# Reading a minibinder interface, swap by swap

The target is a DUF1905 domain-containing protein from Actinomycetes: MAEVKVARDRIDIEFGRWERTWTGRGRVTVPLAAVDGAACVDRPLRVPRGTRRGCHVSGVAKIGVWGLVRGPRRLVAVRRGRPGLHLTLNRELAGDDFDEIVVSHRDAAGLTRRIHRAAADRRGRT

The starting design is a 64-residue minibinder: SLYAEAFDYMDELEKSKDLEKVIRKMKKSTKKYFKKFYKFFLKMLKLSGFDKEIIELVEKIFNQ

This is the structural model for those sequences.
Amino acid sequence: MAEVKVARDRIDIEFGRWERTWTGRGRVTVPLAAVDGAACVDRPLRVPRGTRRGCHVSGVAKIGVWGLVRGPRRLVAVRRGRPGLHLTLNRELAGDDFDEIVVSHRDAAGLTRRIHRAAADRRGRT
Amino acid sequence: SLYAEAFDYMDELEKSKDLEKVIRKMKKSTKKYFKKFYKFFLKMLKLSGFDKEIIELVEKIFNQ
Repeated sequence: MAEVKVARDRIDIEFGRWERTWTGRGRVTVPLAAVDGAACVDRPLRVPRGTRRGCHVSGVAKIGVWGLVRGPRRLVAVRRGRPGLHLTLNRELAGDDFDEIVVSHRDAAGLTRRIHRAAADRRGRT
Repeated sequence: SLYAEAFDYMDELEKSKDLEKVIRKMKKSTKKYFKKFYKFFLKMLKLSGFDKEIIELVEKIFNQ
């Protein structure tokens, strides 16, 4: 399962070593300036749709990249039974090919609050 | 579900300092679904690029 750290000016997402086979990345760093939105979603499996490259076990897990042809391009590591952190990104500022990141995390709600606080603190400095 | 447990054990195998302990715990907890779980789990280990030694240890313990 992915680990998530909210720093002052960035979000660090570290995938499990076996998850990397499917995501194509071990670690992603997102500047807070590039985060257009953050939410805790109760049913993260419902977020990624469309054409994919990765692991999909119906109703259980989605790990990889969704939206290859149409829609938002999503980096995904989500599982049944856990909430998800859903990030909406400014692709140009993020410096990556993804419009969204969706990861399952037991404390997705706490991470969402920390991201909102860090974003508000950043806006107060600029 | 049986398939959700597999992903949790894959995480545990990567974190653990005692692989045999994890595999024996997994064998015990999946005993009533052995055939389906074992087949699925080995497939996922291979597809996800686990070291050959780990896969062989799972095979050894599950077939005891």

The site combines the target's helical Trp18, Thr21 and Trp22, a nonpolar strand surface around its Val57 and Val60, and a basic stretch holding its Arg79, Arg80 and Arg82. The binder faces these with helices 1 and 3. Below, residues belong to the binder unless assigned to the target.

Every structure and every effect described here comes from computation, not measurement. Each variant is built from, and compared with, the best design so far, called the working design.

## 1. Ala4Lys, Gly49Asn

After Ala4Lys and Gly49Asn, how well does this binder bind? Less well than before, by prediction.

Ala4 on helix 1 only grazes target Val60, as the loop residue Gly49 does target Thr21. Both swaps add bulk at the rim, but the variant cannot be placed reliably, and such faint contacts do not explain the loss. The starting design stays.

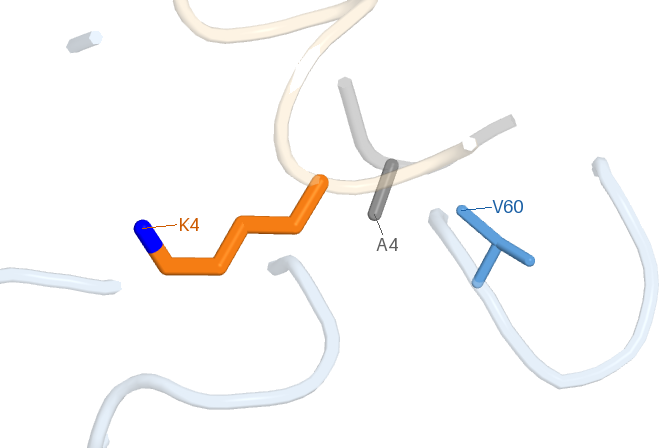
Ala4Lys beside target Val60, with the old side chain gray, the new one orange and the target blue. Dashes in these pictures mark polar contacts in a single prediction; the description keeps to bonds found in a majority of the models.

## 2. Asp11Ile, Glu14Trp, Gly49Thr

Would Asp11Ile, Glu14Trp and Gly49Thr mature affinity? No, predicted affinity erodes sharply.

On helix 1, Asp11 forms a salt bridge with target Arg79 and hydrogen bonds with the target's Trp18 and Met1 backbone. Glu14 bonds to the backbone of target Arg17 and Trp18. Neither isoleucine nor tryptophan can accept hydrogen bonds as a carboxylate does, which may be why no dependable pose emerges. All three swaps are dropped.

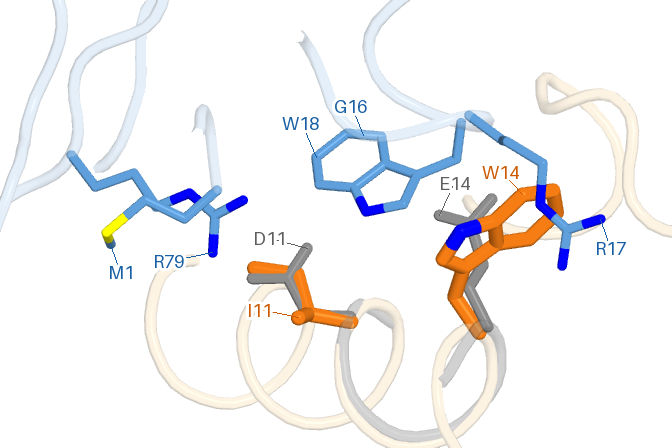
Glu14Trp and Asp11Ile, laid onto the earlier pose, near target Met1, Arg17, Trp18 and Arg79.

## 3. Ala4Trp, Met10Leu

Do Ala4Trp and Met10Leu raise, lower or preserve binding? They lower predicted binding greatly.

Met10 on helix 1 rests against target Trp18. Branched leucine may fit that ring less well than flexible methionine, or tryptophan may crowd the space by target Val60. The new arrangement is uncertain, and neither swap is kept.

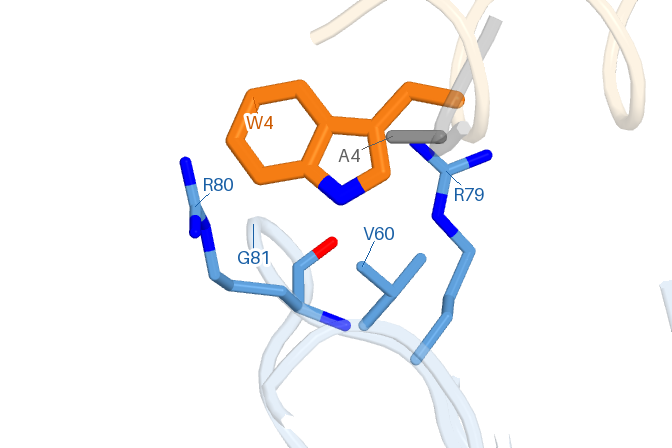
Ala4Trp near target Val60, Arg79 and Arg80.

## 4. Ser1Ile, Met10Tyr, Met44Ile

How well does the binder bind after Ser1Ile, Met10Tyr and Met44Ile? It is expected to bind far less well.

Ser1 brushes target Val60 and Arg80, and Met44 on helix 3 lightly meets target Trp22 and Cys55. Met10 has the firmest contact, so a rigid ring beside target Trp18 is a plausible culprit, though there is no trustworthy pose to check. The working design is unchanged.

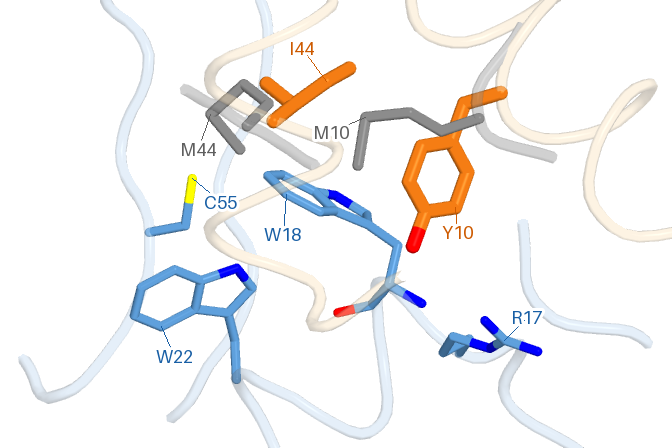
Met10Tyr and Met44Ile with target Arg17, Trp18, Trp22 and Cys55.

## 5. Phe34Leu, Lys35Pro, Leu47Arg

Would Phe34Leu, Lys35Pro and Leu47Arg count as affinity-maturing? Yes, predicted affinity improves.

Arg47 on helix 3 lies against target Trp22, as leucine did, and could add a cation–π attraction. Positions 34 and 35 make no lasting target contact before or after, although proline might steady the start of helix 3. Phe7 loses its packing with target Cys55 and Val57, so the contacts offer no clear cause. All three swaps enter the working design.

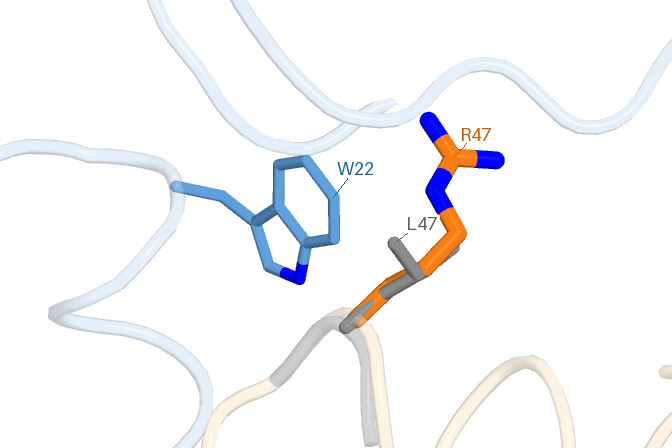
Leu47Arg beside target Trp22.

## 6. Ala4Ile, Met10Val, Glu14Leu

Is binding raised, lowered or preserved by Ala4Ile, Met10Val and Glu14Leu? Computed binding falls steeply.

Leucine cannot reproduce Glu14's hydrogen bonds to the target backbone, and valine may be too short to reach target Trp18. Ala4 only skims target Val60 and Arg80. With the variant's placement unresolved, the cause remains a guess. The swaps are discarded.

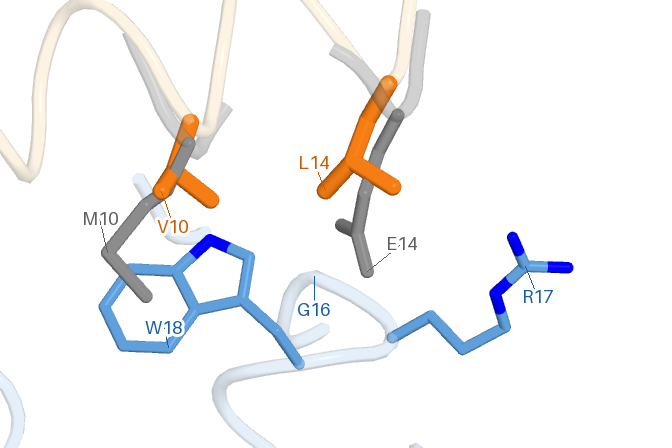
Glu14Leu and Met10Val, overlaid on the earlier pose, with target Gly16, Arg17 and Trp18.

## 7. Asp11Tyr, Phe40Ile, Arg47Lys

After Asp11Tyr, Phe40Ile and Arg47Lys, how well does it bind? Much less well, in the prediction.

Tyrosine removes the charge that pairs Asp11 with target Arg79. On helix 3, Phe40 covers target Val57 and Arg47 covers target Trp22, and both become smaller. Any of these changes could matter, and no convincing pose appears. None is retained.

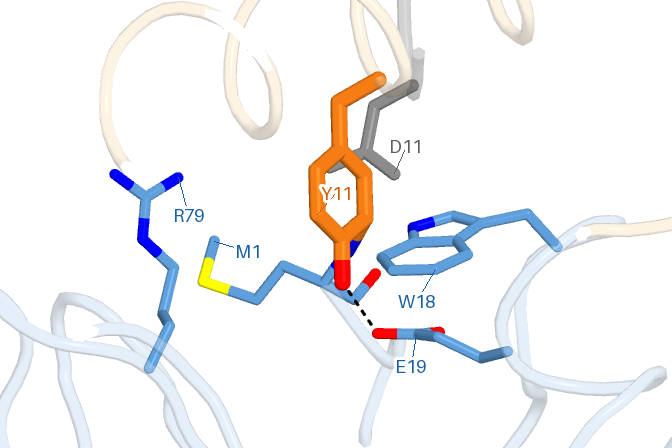
Asp11Tyr among target Met1, Trp18 and Arg79.

## 8. Glu14Asp, Arg47Lys, Ser48Ala

Do Glu14Asp, Arg47Lys and Ser48Ala mature affinity? No, modelled affinity drops heavily.

These swaps look conservative, but aspartate has less reach toward the target backbone. Ser48 on helix 3 sits against target Trp18 and hydrogen bonds to target Trp22, and alanine lacks its hydroxyl. Precise polar geometry may matter here, although the variant's own geometry is unsettled. The working design stands.

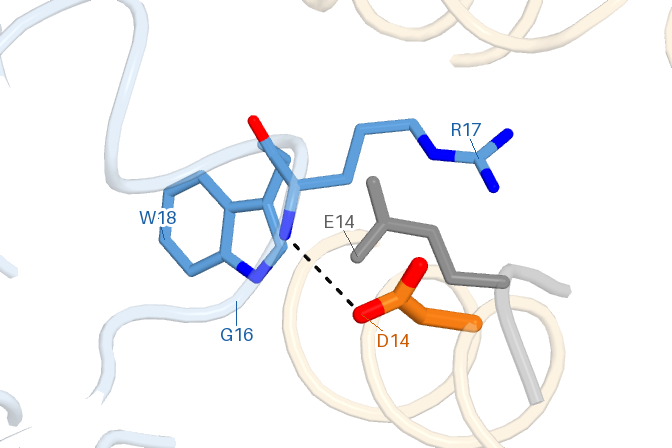
Glu14Asp near target Gly16, Arg17 and Trp18.

## 9. Tyr3Lys, Gly49Asn, Ile54Val

Do Tyr3Lys, Gly49Asn and Ile54Val raise, lower or preserve binding? They raise predicted binding.

Lys3 on helix 1 keeps tyrosine's contact with target Val60, presumably through its hydrocarbon stem. Asn49 just reaches target Thri21, while position 54 on helix 4 stays off the interface. Phe7 regains its packing against target Val57, which may help, but no single swap can be credited. All three are carried forward.

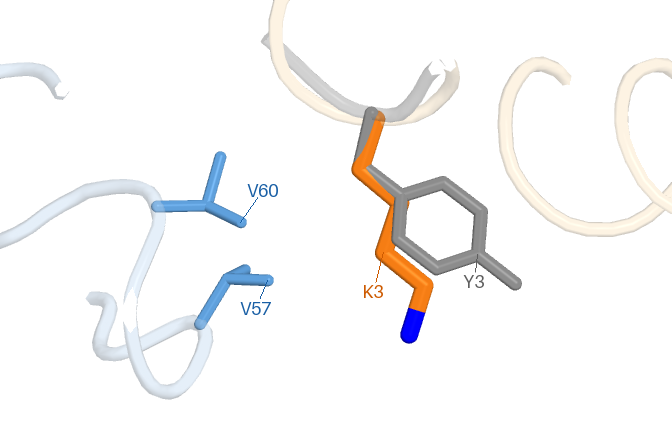
Tyr3Lys with target Val57 and Val60.

## 10. Ala4Lys, Arg24Lys, Phe41Leu

How well does the binder bind with Ala4Lys, Arg24Lys and Phe41Leu? About as well as before, by prediction.

Lys4 extends alanine's faint contact with target Val60 to target Arg80 and Gly81. Positions 24 and 41 have no persistent target contact. Lys3 gains packing with target Val57, and Phe7 gains target Cys55 and a backbone hydrogen bond to target Arg79, but Asp8 loses its salt bridge to that arginine. These changes may cancel. The swaps are not adopted.

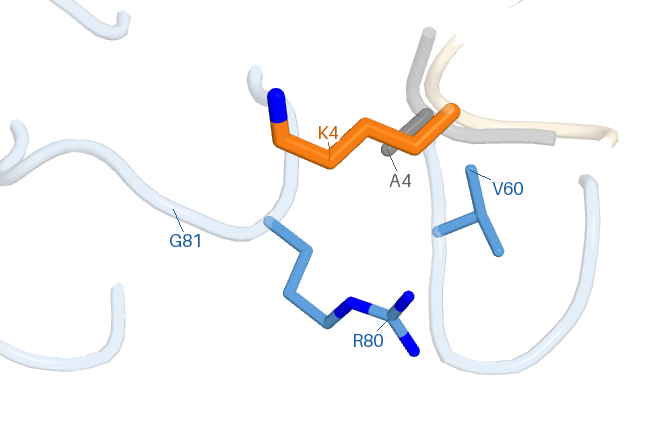
Ala4Lys near target Val60, Arg80 and Gly81.

## 11. Ser1Tyr, Phe7Met, Glu14Ile

Would Ser1Tyr, Phe7Met and Glu14Ile be affinity-maturing? No, they severely erode predicted affinity.

In the working design, Ser1 hydrogen bonds to target Arg80, and Phe7 on helix 1 nestles among target Trp18, Val57, Val60, Ala61 and Arg79. Losing that ring along with Glu14's carboxylate plausibly undermines both packing and hydrogen bonding. The variant finds no reliable position and is set aside.

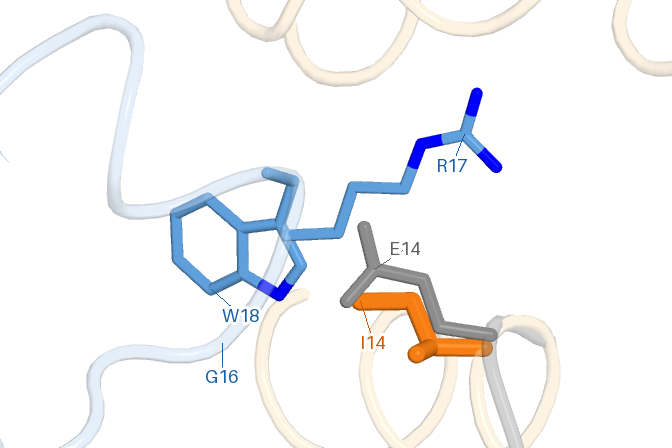
Glu14Ile, superimposed on the earlier pose, with target Gly16, Arg17 and Trp18.

## 12. Glu14Asp, Arg47Pro, Ser48Asp

Does binding rise, fall or hold with Glu14Asp, Arg47Pro and Ser48Asp? It is predicted to fall a long way.

Asp14 keeps the bond to the backbone of target Arg17 and adds a salt bridge with that residue, but loses target Trp18. Pro47 leaves target Trp22 and merely grazes target Thr21, and Asp48 holds none of serine's contacts. Proline may also distort helix 3. The new salt bridge and small gains along helix 1 apparently cannot repay a weaker hold on the tryptophans. The swaps are dropped.

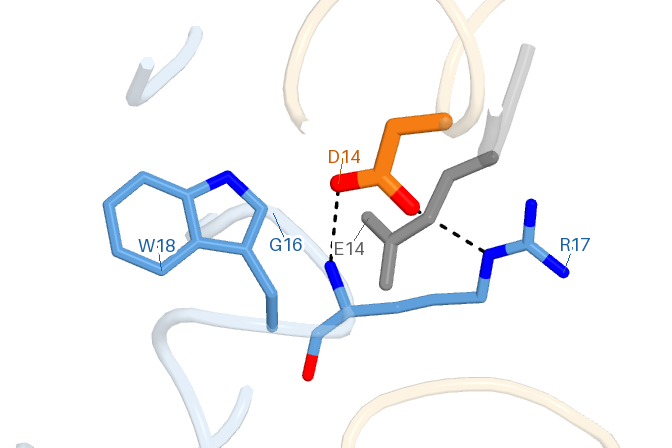
Glu14Asp beside target Gly16, Arg17 and Trp18.

## 13. Ala4Glu, Phe41Met

After Ala4Glu and Phe41Met, how well does this binder bind? It is expected to bind better.

Where alanine hardly met target Val60, Glu4 lies against target Arg80 and forms a salt bridge with it. Asp11 also gains packing with target Met1. Position 41 on helix 3 still has no steady target contact, so charge pairing is the likelier explanation, though it is not tested alone. Both swaps join the working design.

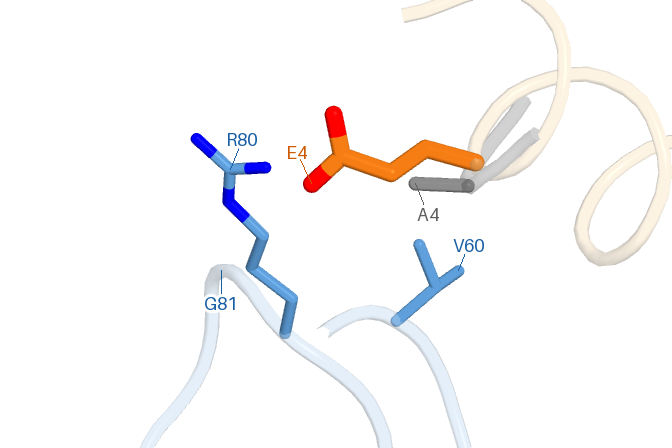
Ala4Glu with target Val60, Arg80 and Gly81.

## 14. Glu4Ser, Met10Phe, Arg47Met

Would Glu4Ser, Met10Phe and Arg47Met mature affinity? No, computed affinity is far lower.

Ser4 trades the salt bridge with target Arg80 for a hydrogen bond to target Arg79. Phe10 and Met47 still meet target Trp18 and Trp22, respectively. However, Lys3 loses target Val60, and target Arg79 loses both Phe7's packing and Asp11's salt bridge. This suggests that helix 1 sits less well overall. The working design stays.

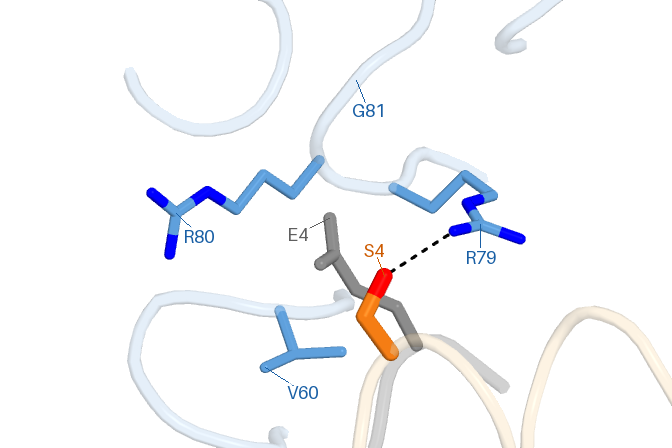
Glu4Ser near target Val60, Arg79 and Arg80.

## 15. Phe7Ser, Met10Glu

Do Phe7Ser and Met10Glu raise, lower or preserve binding? They lower modelled binding drastically.

Small, polar serine probably leaves Phe7's largely nonpolar pocket unfilled, while glutamate brings a charge to where methionine lay against target Trp18. No clear binding mode remains, and neither swap is kept.

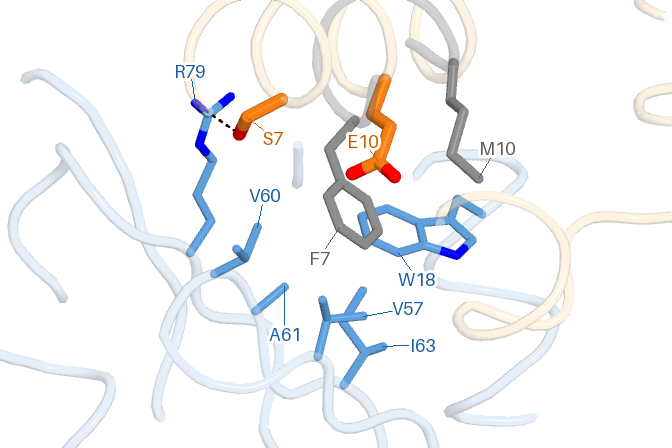
Phe7Ser and Met10Glu with target Trp18, Val57, Val60, Ala61 and Arg79.

## 16. Phe7Ile, Met10Glu

How well does it bind after Phe7Ile and Met10Glu? Far less well than the working design, by prediction.

Isoleucine keeps position 7 nonpolar but lacks the flat ring that spans target Trp18 and the strand surface. The pose is again uncertain. Because this variant shares Met10Glu with the previous one, that swap could account for both losses. The pair is rejected.

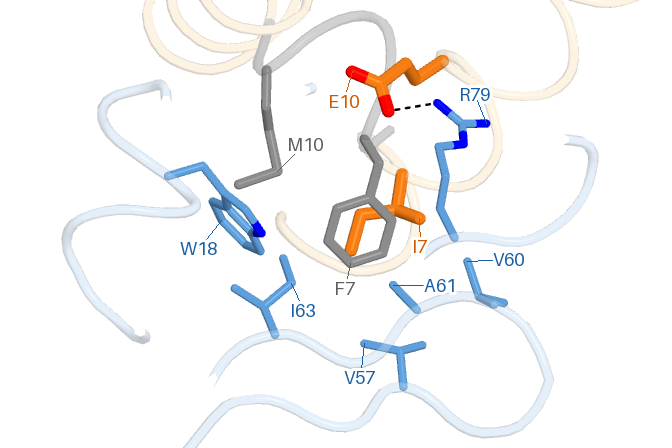
Phe7Ile and Met10Glu with target Trp18, Val57, Val60, Ala61 and Arg79.

## 17. Asp8Ala, Met10Ile, Arg47Lys

Are Asp8Ala, Met10Ile and Arg47Lys affinity-maturing? No, predicted affinity declines sharply.

Alanine cannot make the salt bridges that link Asp8 on helix 1 to target Arg79 and Arg82. The other swaps alter side chains resting on target Trp18 and Trp22. Without a dependable pose or separate tests, their shares are unknown. None is carried forward.

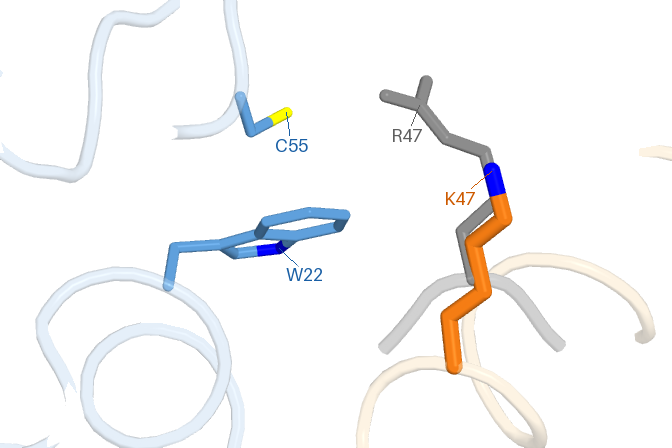
Arg47Lys near target Trp22 and Cys55.

## The resulting design

The best design is variant 13, which is predicted to bind far better than the start, with a confidently modelled interface. It carries Tyr3Lys, Ala4Glu, Phe34Leu, Lys35Pro, Phe41Met, Leu47Arg, Gly49Asn and Ile54Val.

Its sequence is: SLKEEAFDYMDELEKSKDLEKVIRKMKKSTKKYLPKFYKFMLKMLKRSNFDKEVIELVEKIFNQ

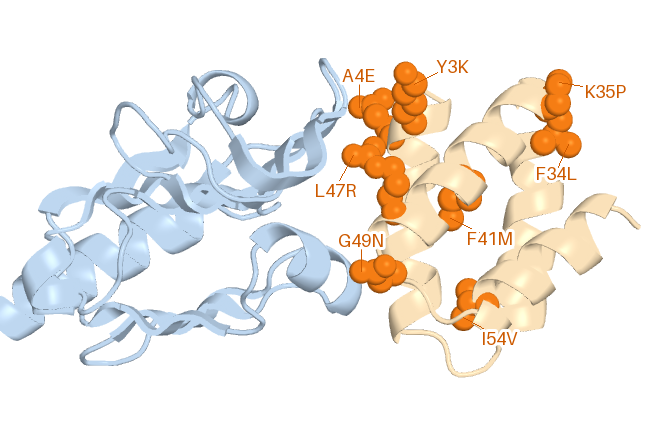
The final complex, with the target pale blue, the binder pale orange and side chains that differ from the start as orange spheres.

## What this target wants from a binder

The predictions favor a helix 1 with a nonpolar center flanked by acids. Aromatic Phe7 fills the space between target Trp18 and the strand surface, and flexible Met10 lies against the same tryptophan. Glu4, Asp8 and Asp11 pair with the target's basic stretch, while Glu14 is long enough to bond to the backbone of both target Arg17 and Trp18.

On and just beyond helix 3, they favor Phe40 against target Val57, Arg47 against target Trp22, a small hydrogen-bonding Ser48 by the target tryptophans, and Phe50 against target Trp18. Rim positions 3 and 49 can take polar side chains.

They argue against removing the acids, shortening Glu14, or replacing Phe7, Met10 or Ser48. Every variant that does so has much weaker predicted binding, although each carries several swaps, so no single one is proven responsible.